Design review of a minibinder against a Bacillales Toprim domain protein

Target, a Toprim domain protein from Bacillales: MQKVIIVEGKTDQRRLEEVLAEPVTFLLTHGTLGEEELLRRLLPYEREDVYIFVDADEPGNRLRRLLGRWFPRAKHLYTRKIYREIAHTPLAYLARVLDEAHFAVREEWLLAWERKVNGKERGRRRRRGRNRHFDEEEGSEGRGT

Starting binder, 63 residues: MRELLEILRSARDPDEGRRRFLEALPRAPGISEEDRQFYRQVVRNAPSLEDQIDFMENQIALQ

Co-folded model of the target and the binder:
Amino acid sequence: MQKVIIVEGKTDQRRLEEVLAEPVTFLLTHGTLGEEELLRRLLPYEREDVYIFVDADEPGNRLRRLLGRWFPRAKHLYTRKIYREIAHTPLAYLARVLDEAHFAVREEWLLAWERKVNGKERGRRRRRGRNRHFDEEEGSEGRGT
Amino acid sequence: MRELLEILRSARDPDEGRRRFLEALPRAPGISEEDRQFYRQVVRNAPSLEDQIDFMENQIALQ
Repeated sequence: MQKVIIVEGKTDQRRLEEVLAEPVTFLLTHGTLGEEELLRRLLPYEREDVYIFVDADEPGNRLRRLLGRWFPRAKHLYTRKIYREIAHTPLAYLARVLDEAHFAVREEWLLAWERKVNGKERGRRRRRGRNRHFDEEEGSEGRGT
Repeated sequence: MRELLEILRSARDPDEGRRRFLEALPRAPGISEEDRQFYRQVVRNAPSLEDQIDFMENQIALQ
């Protein structure tokens, strides 16, 4: 079973490829003329390990909504509101997103992300200890607590 | 909408975020049924708590 990432355009694909350290099949939604054509292009991949990584804007929202209906088990990857688009997202942040989704990420970007996390040393240990249940919630948003 | 975001921001891990968000979503005011279905789909399948939070922050911003 191969990993498949659905993105909007070639620029998004190229940016993610700068970070990835494993082969990934990219499916582009840009250039399709309508929902039927898009479904026809994507349907062959429905049993693969599908990830939806489209922009955090209104067109991306509509597309994500549609793709989610077609691929109910697909995982949803997101960028921050302030970046809105994959094309404007720092590579180190994309490395975090992909690493947390269990993609192999190029070492230099993994190290750059870890340096950001090491600026919150306790946050990193907490995230790994979160698999082991440490409760330092309230007032810390990076941990989602 | 802000209540849902606060739930995610207070969660300790993505499983807690998903559970509490999905429990609260049906009662959250001011959200269309179409949006409730969308939010449920995304949060259920977001691998990380940051994905859940970033998603909801964006939905609020797009209002």

The site runs from the target helix bearing E58, N61, R64 and R65, across the H76 strand and neighboring Y78, to the helix bearing R96 and E100. The binder meets it with helix 3, helix 4 and the loop between them. All structures and binding effects here are inferred by computation, not observed. Each candidate is compared with the baseline, the best design so far.

1. The first candidate combines R12H, D35E and Q59M. Binder R12 has no stable contact, D35 forms a salt bridge with target R65, and Q59 hydrogen-bonds to target N61. Predicted affinity decreases sharply. The binder cannot be placed reliably, and no single swap can be blamed.

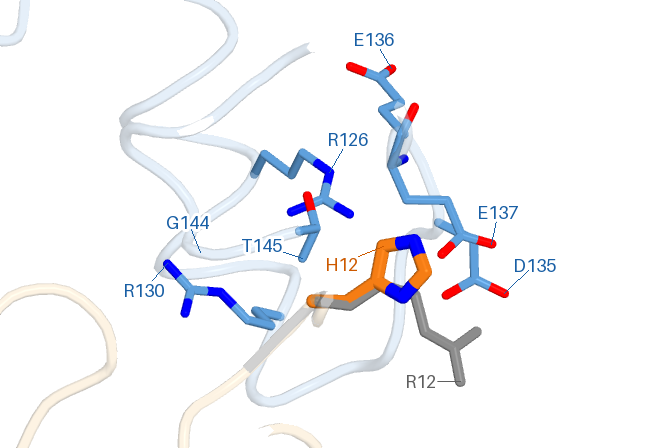
R12H near target R126, R130 and D135, with the old side chain gray, the new one orange and target residues blue. Throughout, dashed lines are the polar contacts of just the one model drawn; the discussion ignores those that don't recur across predictions.

2. A11R changes a binder loop residue with no lasting hold on the target. Under this swap, computed affinity goes down. No dependable complex emerges, and the contacts offer no explanation.

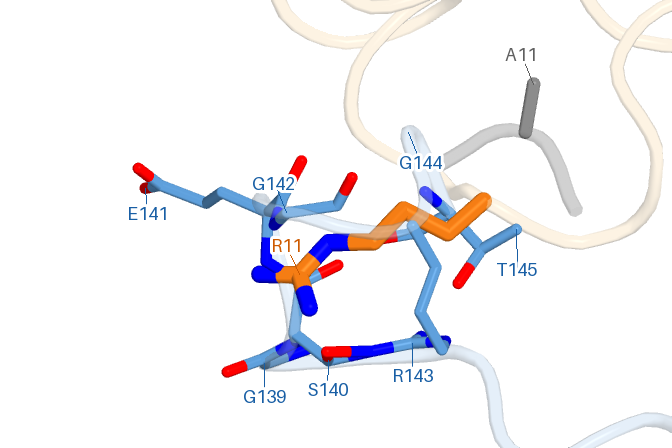
A11R near target S140, E141 and R143.

3. Q59E puts a charge on the helix 4 residue that hydrogen-bonds to target N61. The swap seems to diminish modelled affinity. The binding mode becomes uncertain. Glutamate cannot donate a hydrogen bond as glutamine can, which may matter here.

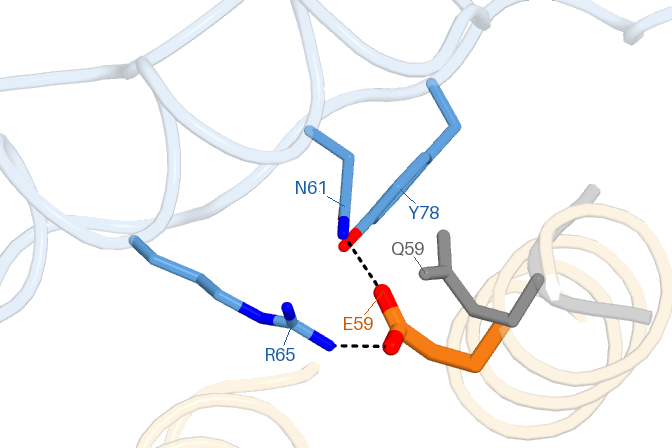
Q59E with target N61, R65 and Y78.

4. F38Q replaces the helix 3 ring lying against target N61, R64 and R65. Predicted affinity after the swap: greatly reduced. The model finds no reliable placement. Glutamine probably cannot replace a flat, nonpolar face against the arginine side chains.

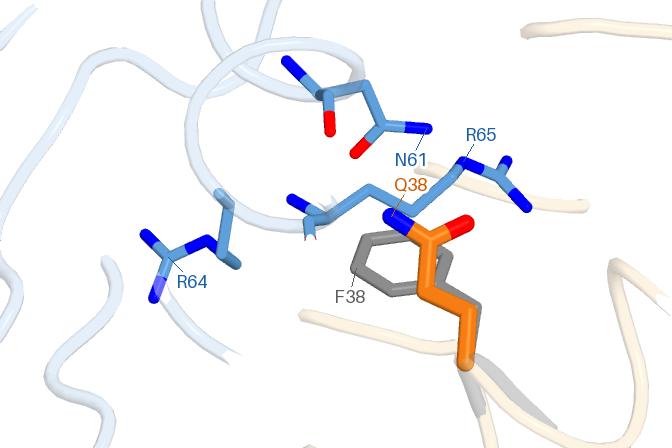
F38Q with target N61, R64 and R65.

5. A11V, D35H and D51Q come together. Binder A11 makes no stable contact, D35 pairs with target R65, and D51 hydrogen-bonds to the target Y78 backbone. With these swaps, the binder is predicted to grip far better, and all three enter the baseline. V11 stays uninvolved, H35 rests on and hydrogen-bonds to target R65, and Q51 only grazes the target around H76 and E100. The binder shifts, bringing F38 onto target H76. Removing a negative charge near target E100 may help, but no swap is isolated.

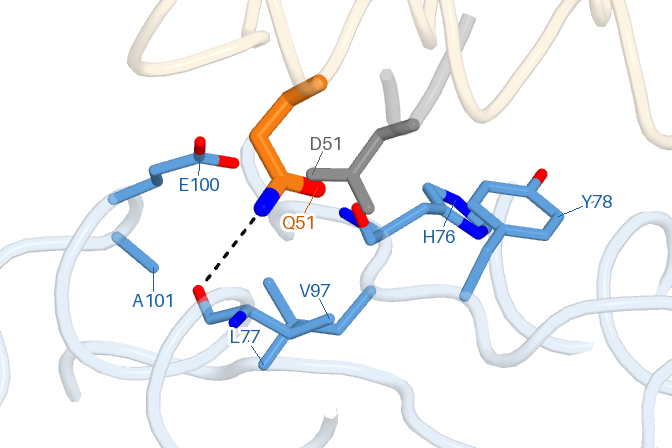
D51Q with target H76, L77, Y78 and E100.

6. This candidate carries V11A, F21Y and F38Y. Binder V11 and F21 lack steady contacts, while F38 lies on target R64, R65 and H76. Once the swaps are made, the predicted interaction is severely undermined. No trustworthy complex remains to show which change is responsible.

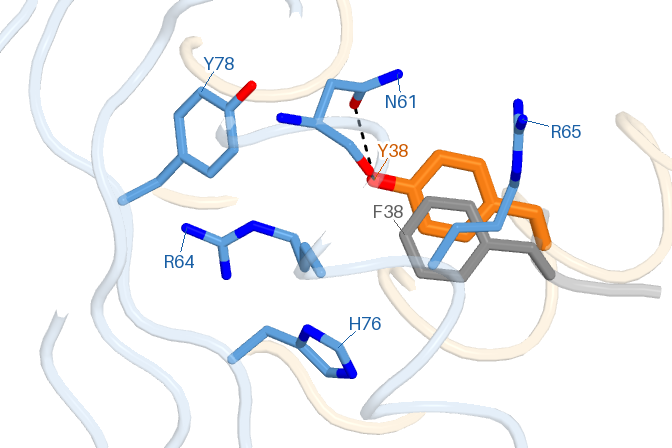
F38Y with target R64, R65 and H76.

7. L62E alters the end of helix 4, where leucine rests against target D57, E58 and N61. Computed affinity, with the baseline as reference, decreases sharply. E62 hydrogen-bonds to the target E58 backbone but sits near that residue's negative charge, and binder F38 loses target H76. Repulsion in this arrangement is a plausible cost.

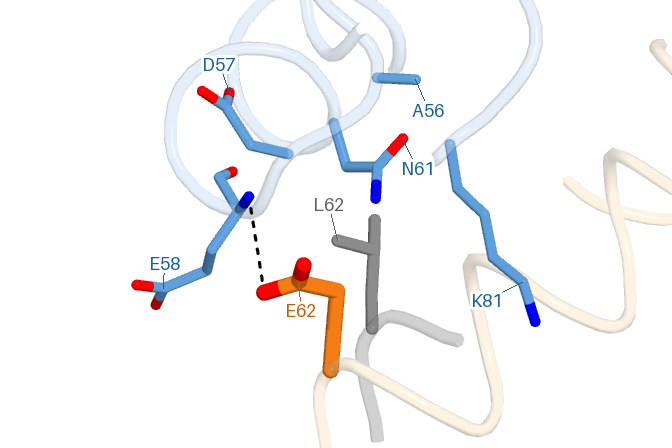
L62E with target D57, E58 and N61.

8. F21Y is tried alone, at a helix 2 position with no regular target contact. Under it, predicted affinity goes far down. Y21 makes no stable contact either, yet binder F38 loses target H76 and N45 loses target P72 and R73. The hydroxyl may disturb the binder's own packing and so move helix 3.

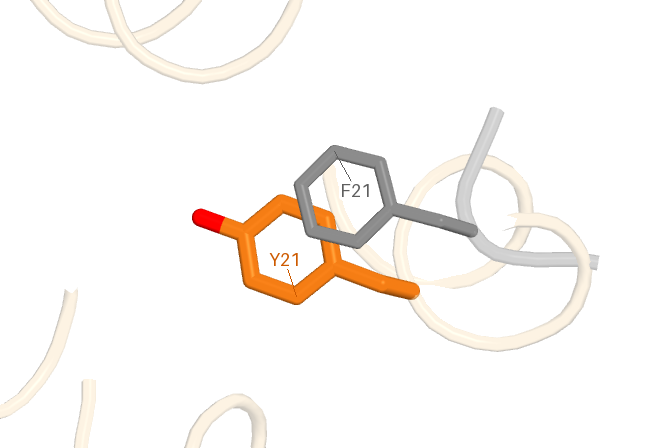
F21Y, with no target residue close enough to be drawn.

9. N45Y replaces a helix 3 asparagine that hydrogen-bonds to the backbone of target P72 and A74 and leans on R73. It seems to diminish modelled affinity greatly. Y45 merely brushes target A74, and the salt bridge from binder D54 to target R96 disappears. A small amide probably fits this loop's exposed backbone as a bulky ring cannot.

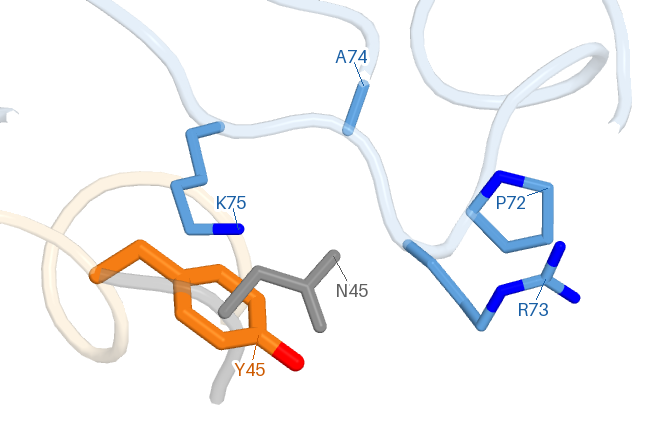
N45Y with target P72, R73 and A74.

10. F38Y, alone this time, adds a hydroxyl to the ring on target R64, R65 and H76. Expected affinity after the swap: much reduced. The binder has no convincing placement. Since glutamine also fares poorly, the pocket appears to prefer a ring with no polar tip.

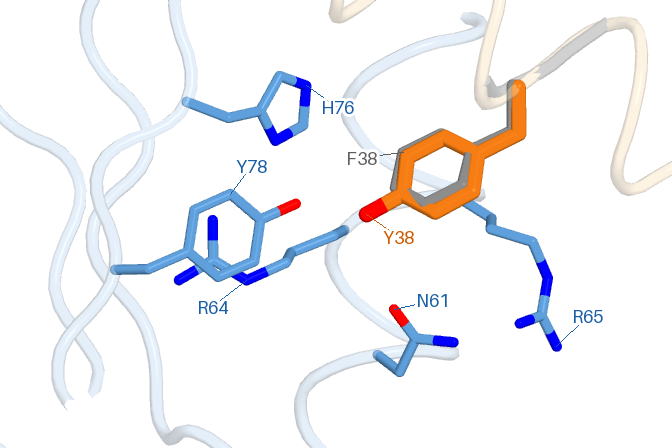
F38Y with target N61, R64, R65 and H76.

11. R12G removes a binder loop side chain that has no persistent contact. With it, the binder is predicted to grip worse. G12 has none either, but the binder shifts, and F38 loses target H76 while D54 loses target R96. Added loop flexibility is one possible cause.

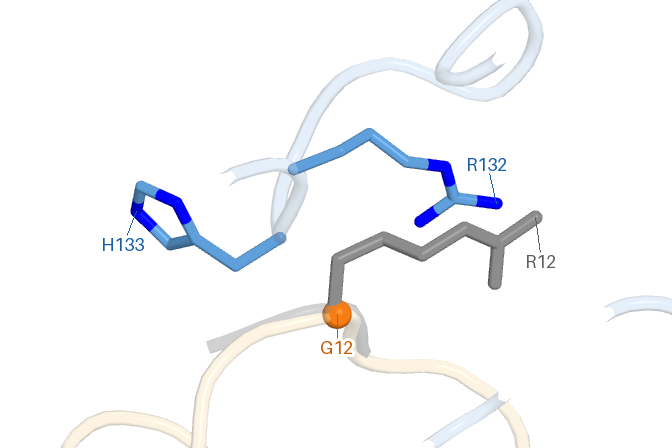
R12G near target R132 and H133.

12. F38L, F55L and Q59S change the residues touching, respectively, the target's R64/R65/H76 pocket, Y78 and N61. Once they are made, the modelled interaction is badly undermined. The complex is too uncertain to read. Losing two aromatic faces could cost packing, though the effects cannot be separated.

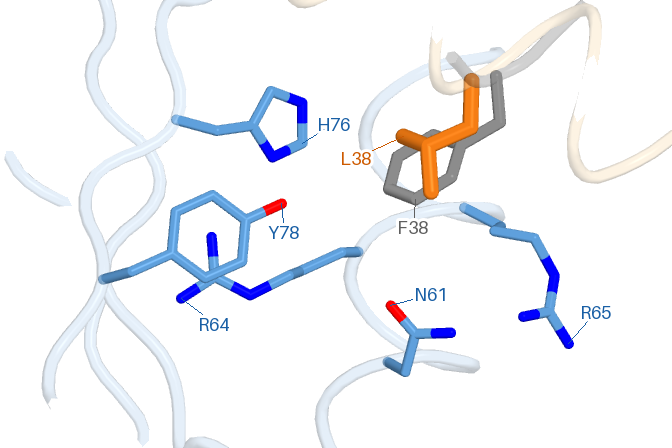
F38L with target R64, R65 and H76.

13. Q51N shortens the helix 4 residue that lightly touches target H76, L77, Y78, V97 and E100. Predicted affinity relative to the baseline increases, and N51 is carried forward. It hydrogen-bonds to the target H76 backbone, while binder S48 and A61 gain hydrogen bonds involving target E100 and K81. The shorter amide seems to match the distance to the strand, letting its neighbors settle.

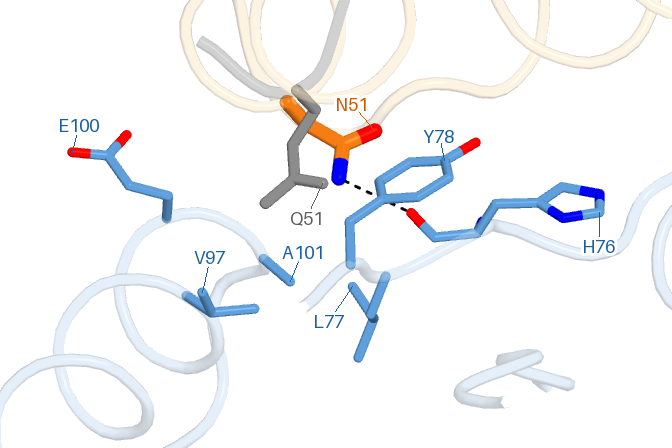
Q51N with target H76, L77 and Y78.

14. Q41I replaces a helix 3 glutamine that hydrogen-bonds to the target G68 backbone and lies against G68 and P72. Under this swap, computed affinity goes down steeply. I41 keeps only the packing against target G68. A nonpolar side chain cannot satisfy that backbone, which likely accounts for much of the loss.

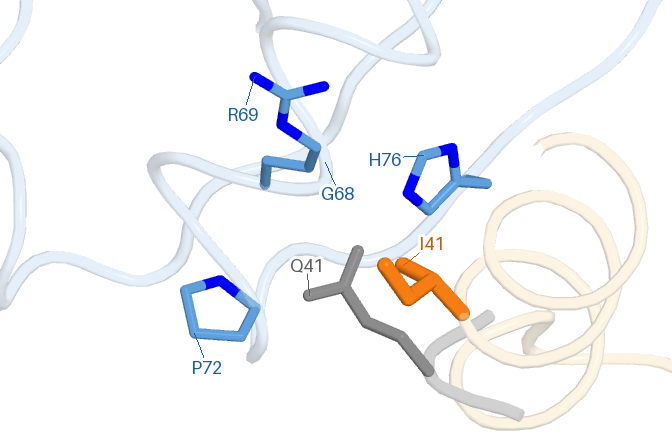
Q41I with target G68, R69 and P72.

15. E34D, Q41E and N51M are combined. Binder E34 forms salt bridges with target R65 and R69, while Q41 and N51 bond to the backbone of target G68 and H76. The set seems to diminish predicted affinity severely, and no clear binding mode survives. Removing two amide donors is a possible cause, as is the shorter reach of D34.

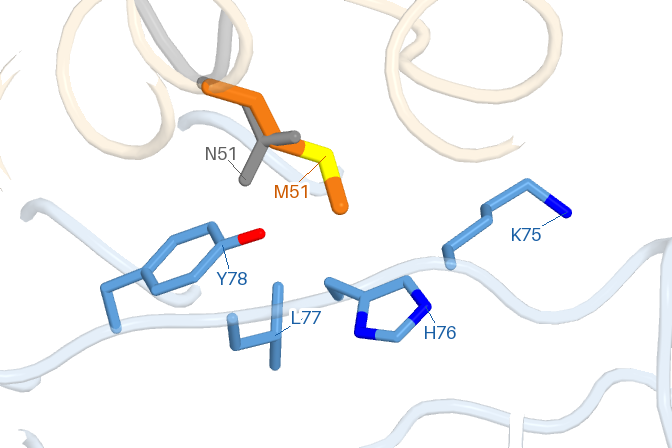
N51M with target K75, H76 and L77.

16. V42Y enlarges the helix 3 residue resting on target H76. Computed affinity after the swap: far lower. The model cannot seat the binder with confidence, perhaps because tyrosine is too large for this space.

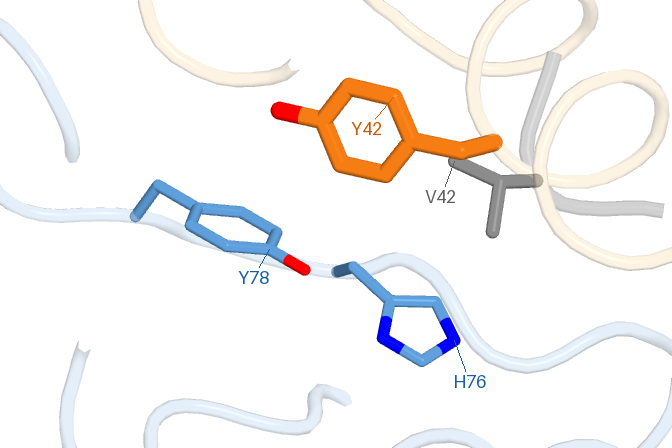
V42Y with target H76 and Y78.

17. Q41M, N45S and N58I come together. Binder Q41 bonds to the backbone of target G68, N45 to that of P72 and A74, and N58 lies against target Y78. With these swaps, the binder is predicted to grip far worse. Its position is unresolved. Lost backbone hydrogen bonds would fit the single swaps at 41 and 45, but individual shares are unknown.

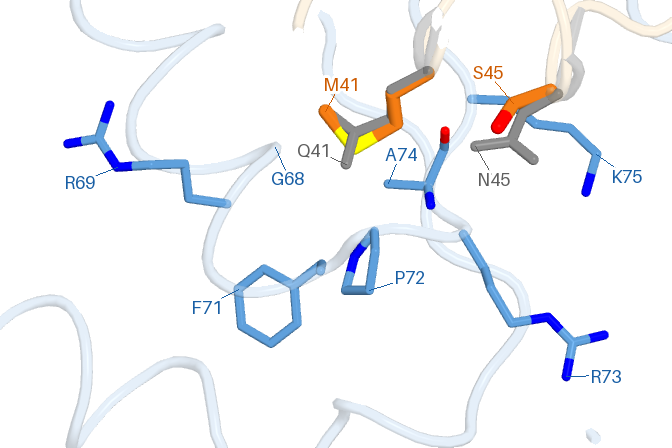
N45S and Q41M with target G68, P72, R73 and A74.

18. L62E returns on the baseline containing N51, where L62 touches target D57 and N61. Once it is made, the predicted interaction is strengthened, and E62 joins the baseline. It rests on and hydrogen-bonds to target N61, without the close approach to E58's charge seen in candidate 7. Binder H35 and Q59 lose their hydrogen bonds to target R65 and N61. The two backgrounds differ only at position 51, so N51 may seat helix 4 in a way that suits glutamate.

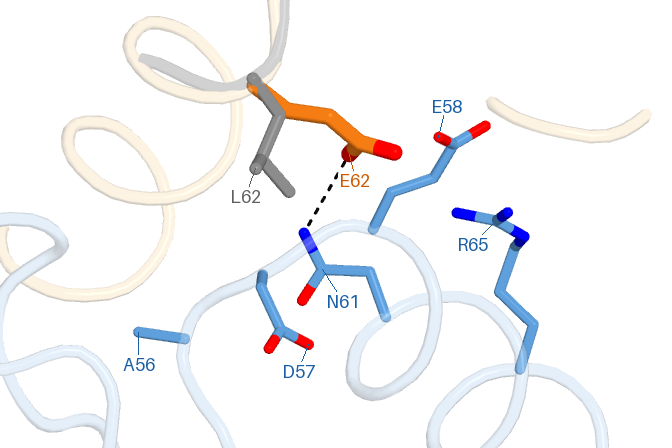
L62E with target D57, E58 and N61.

19. S48Q, N51Q and A61G are combined. Binder S48 bonds to the target E100 backbone, N51 to the target H76 backbone, and A61 touches and bonds to target K81. Modelled affinity, against the baseline, decreases sharply, and no reliable complex forms. Q51 recreates the pairing with E62 from candidate 7, though the other swaps may also contribute.

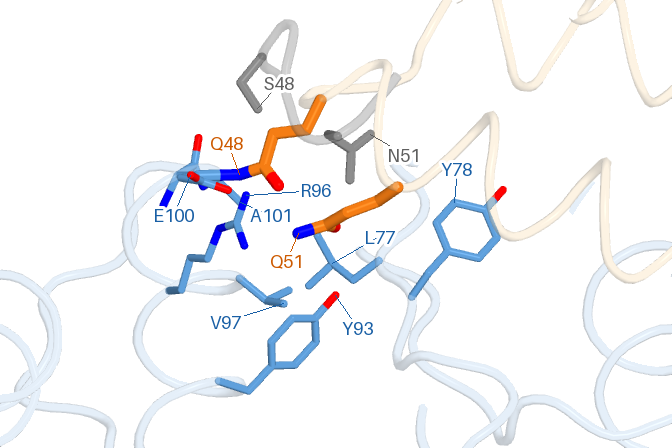
S48Q and N51Q with target L77, Y78, R96 and E100.

The best design is candidate 18, carrying A11V, D35H, D51N and L62E. It is predicted to bind far better than the start, with a confidently modelled interface.

Final binder: MRELLEILRSVRDPDEGRRRFLEALPRAPGISEEHRQFYRQVVRNAPSLENQIDFMENQIAEQ

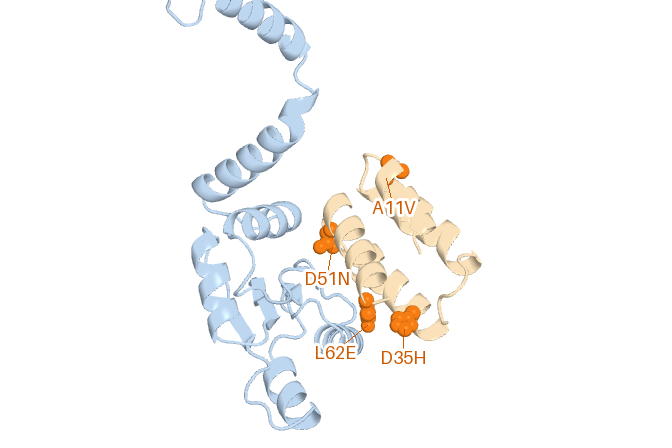
The final complex, with the target pale blue, the binder pale orange and side chains that differ from the start as orange spheres.

The predictions favor a binder that meets this target's exposed backbone with neutral amides of the right length: Q41 for target G68, N45 for target P72 and A74, and N51 for target H76. They also favor phenylalanine at binder 38 against target R64, R65 and H76, with compact V42 beside it. Binder D54, F55 and N58 cover target Y78, D54 also pairs with target R96, and P47 and S48 sit by target A101 and E100, although none of these binder residues is tested alone. Glutamate at binder 62 is favored alongside N51, where it engages target N61, and disfavored alongside Q51.

The predictions argue against polar side chains at binder 38, tyrosine at 42 or 45, isoleucine at 41 and glutamate at 59. Positions without direct contacts also need care, since A11R, R12G and F21Y each lower computed affinity.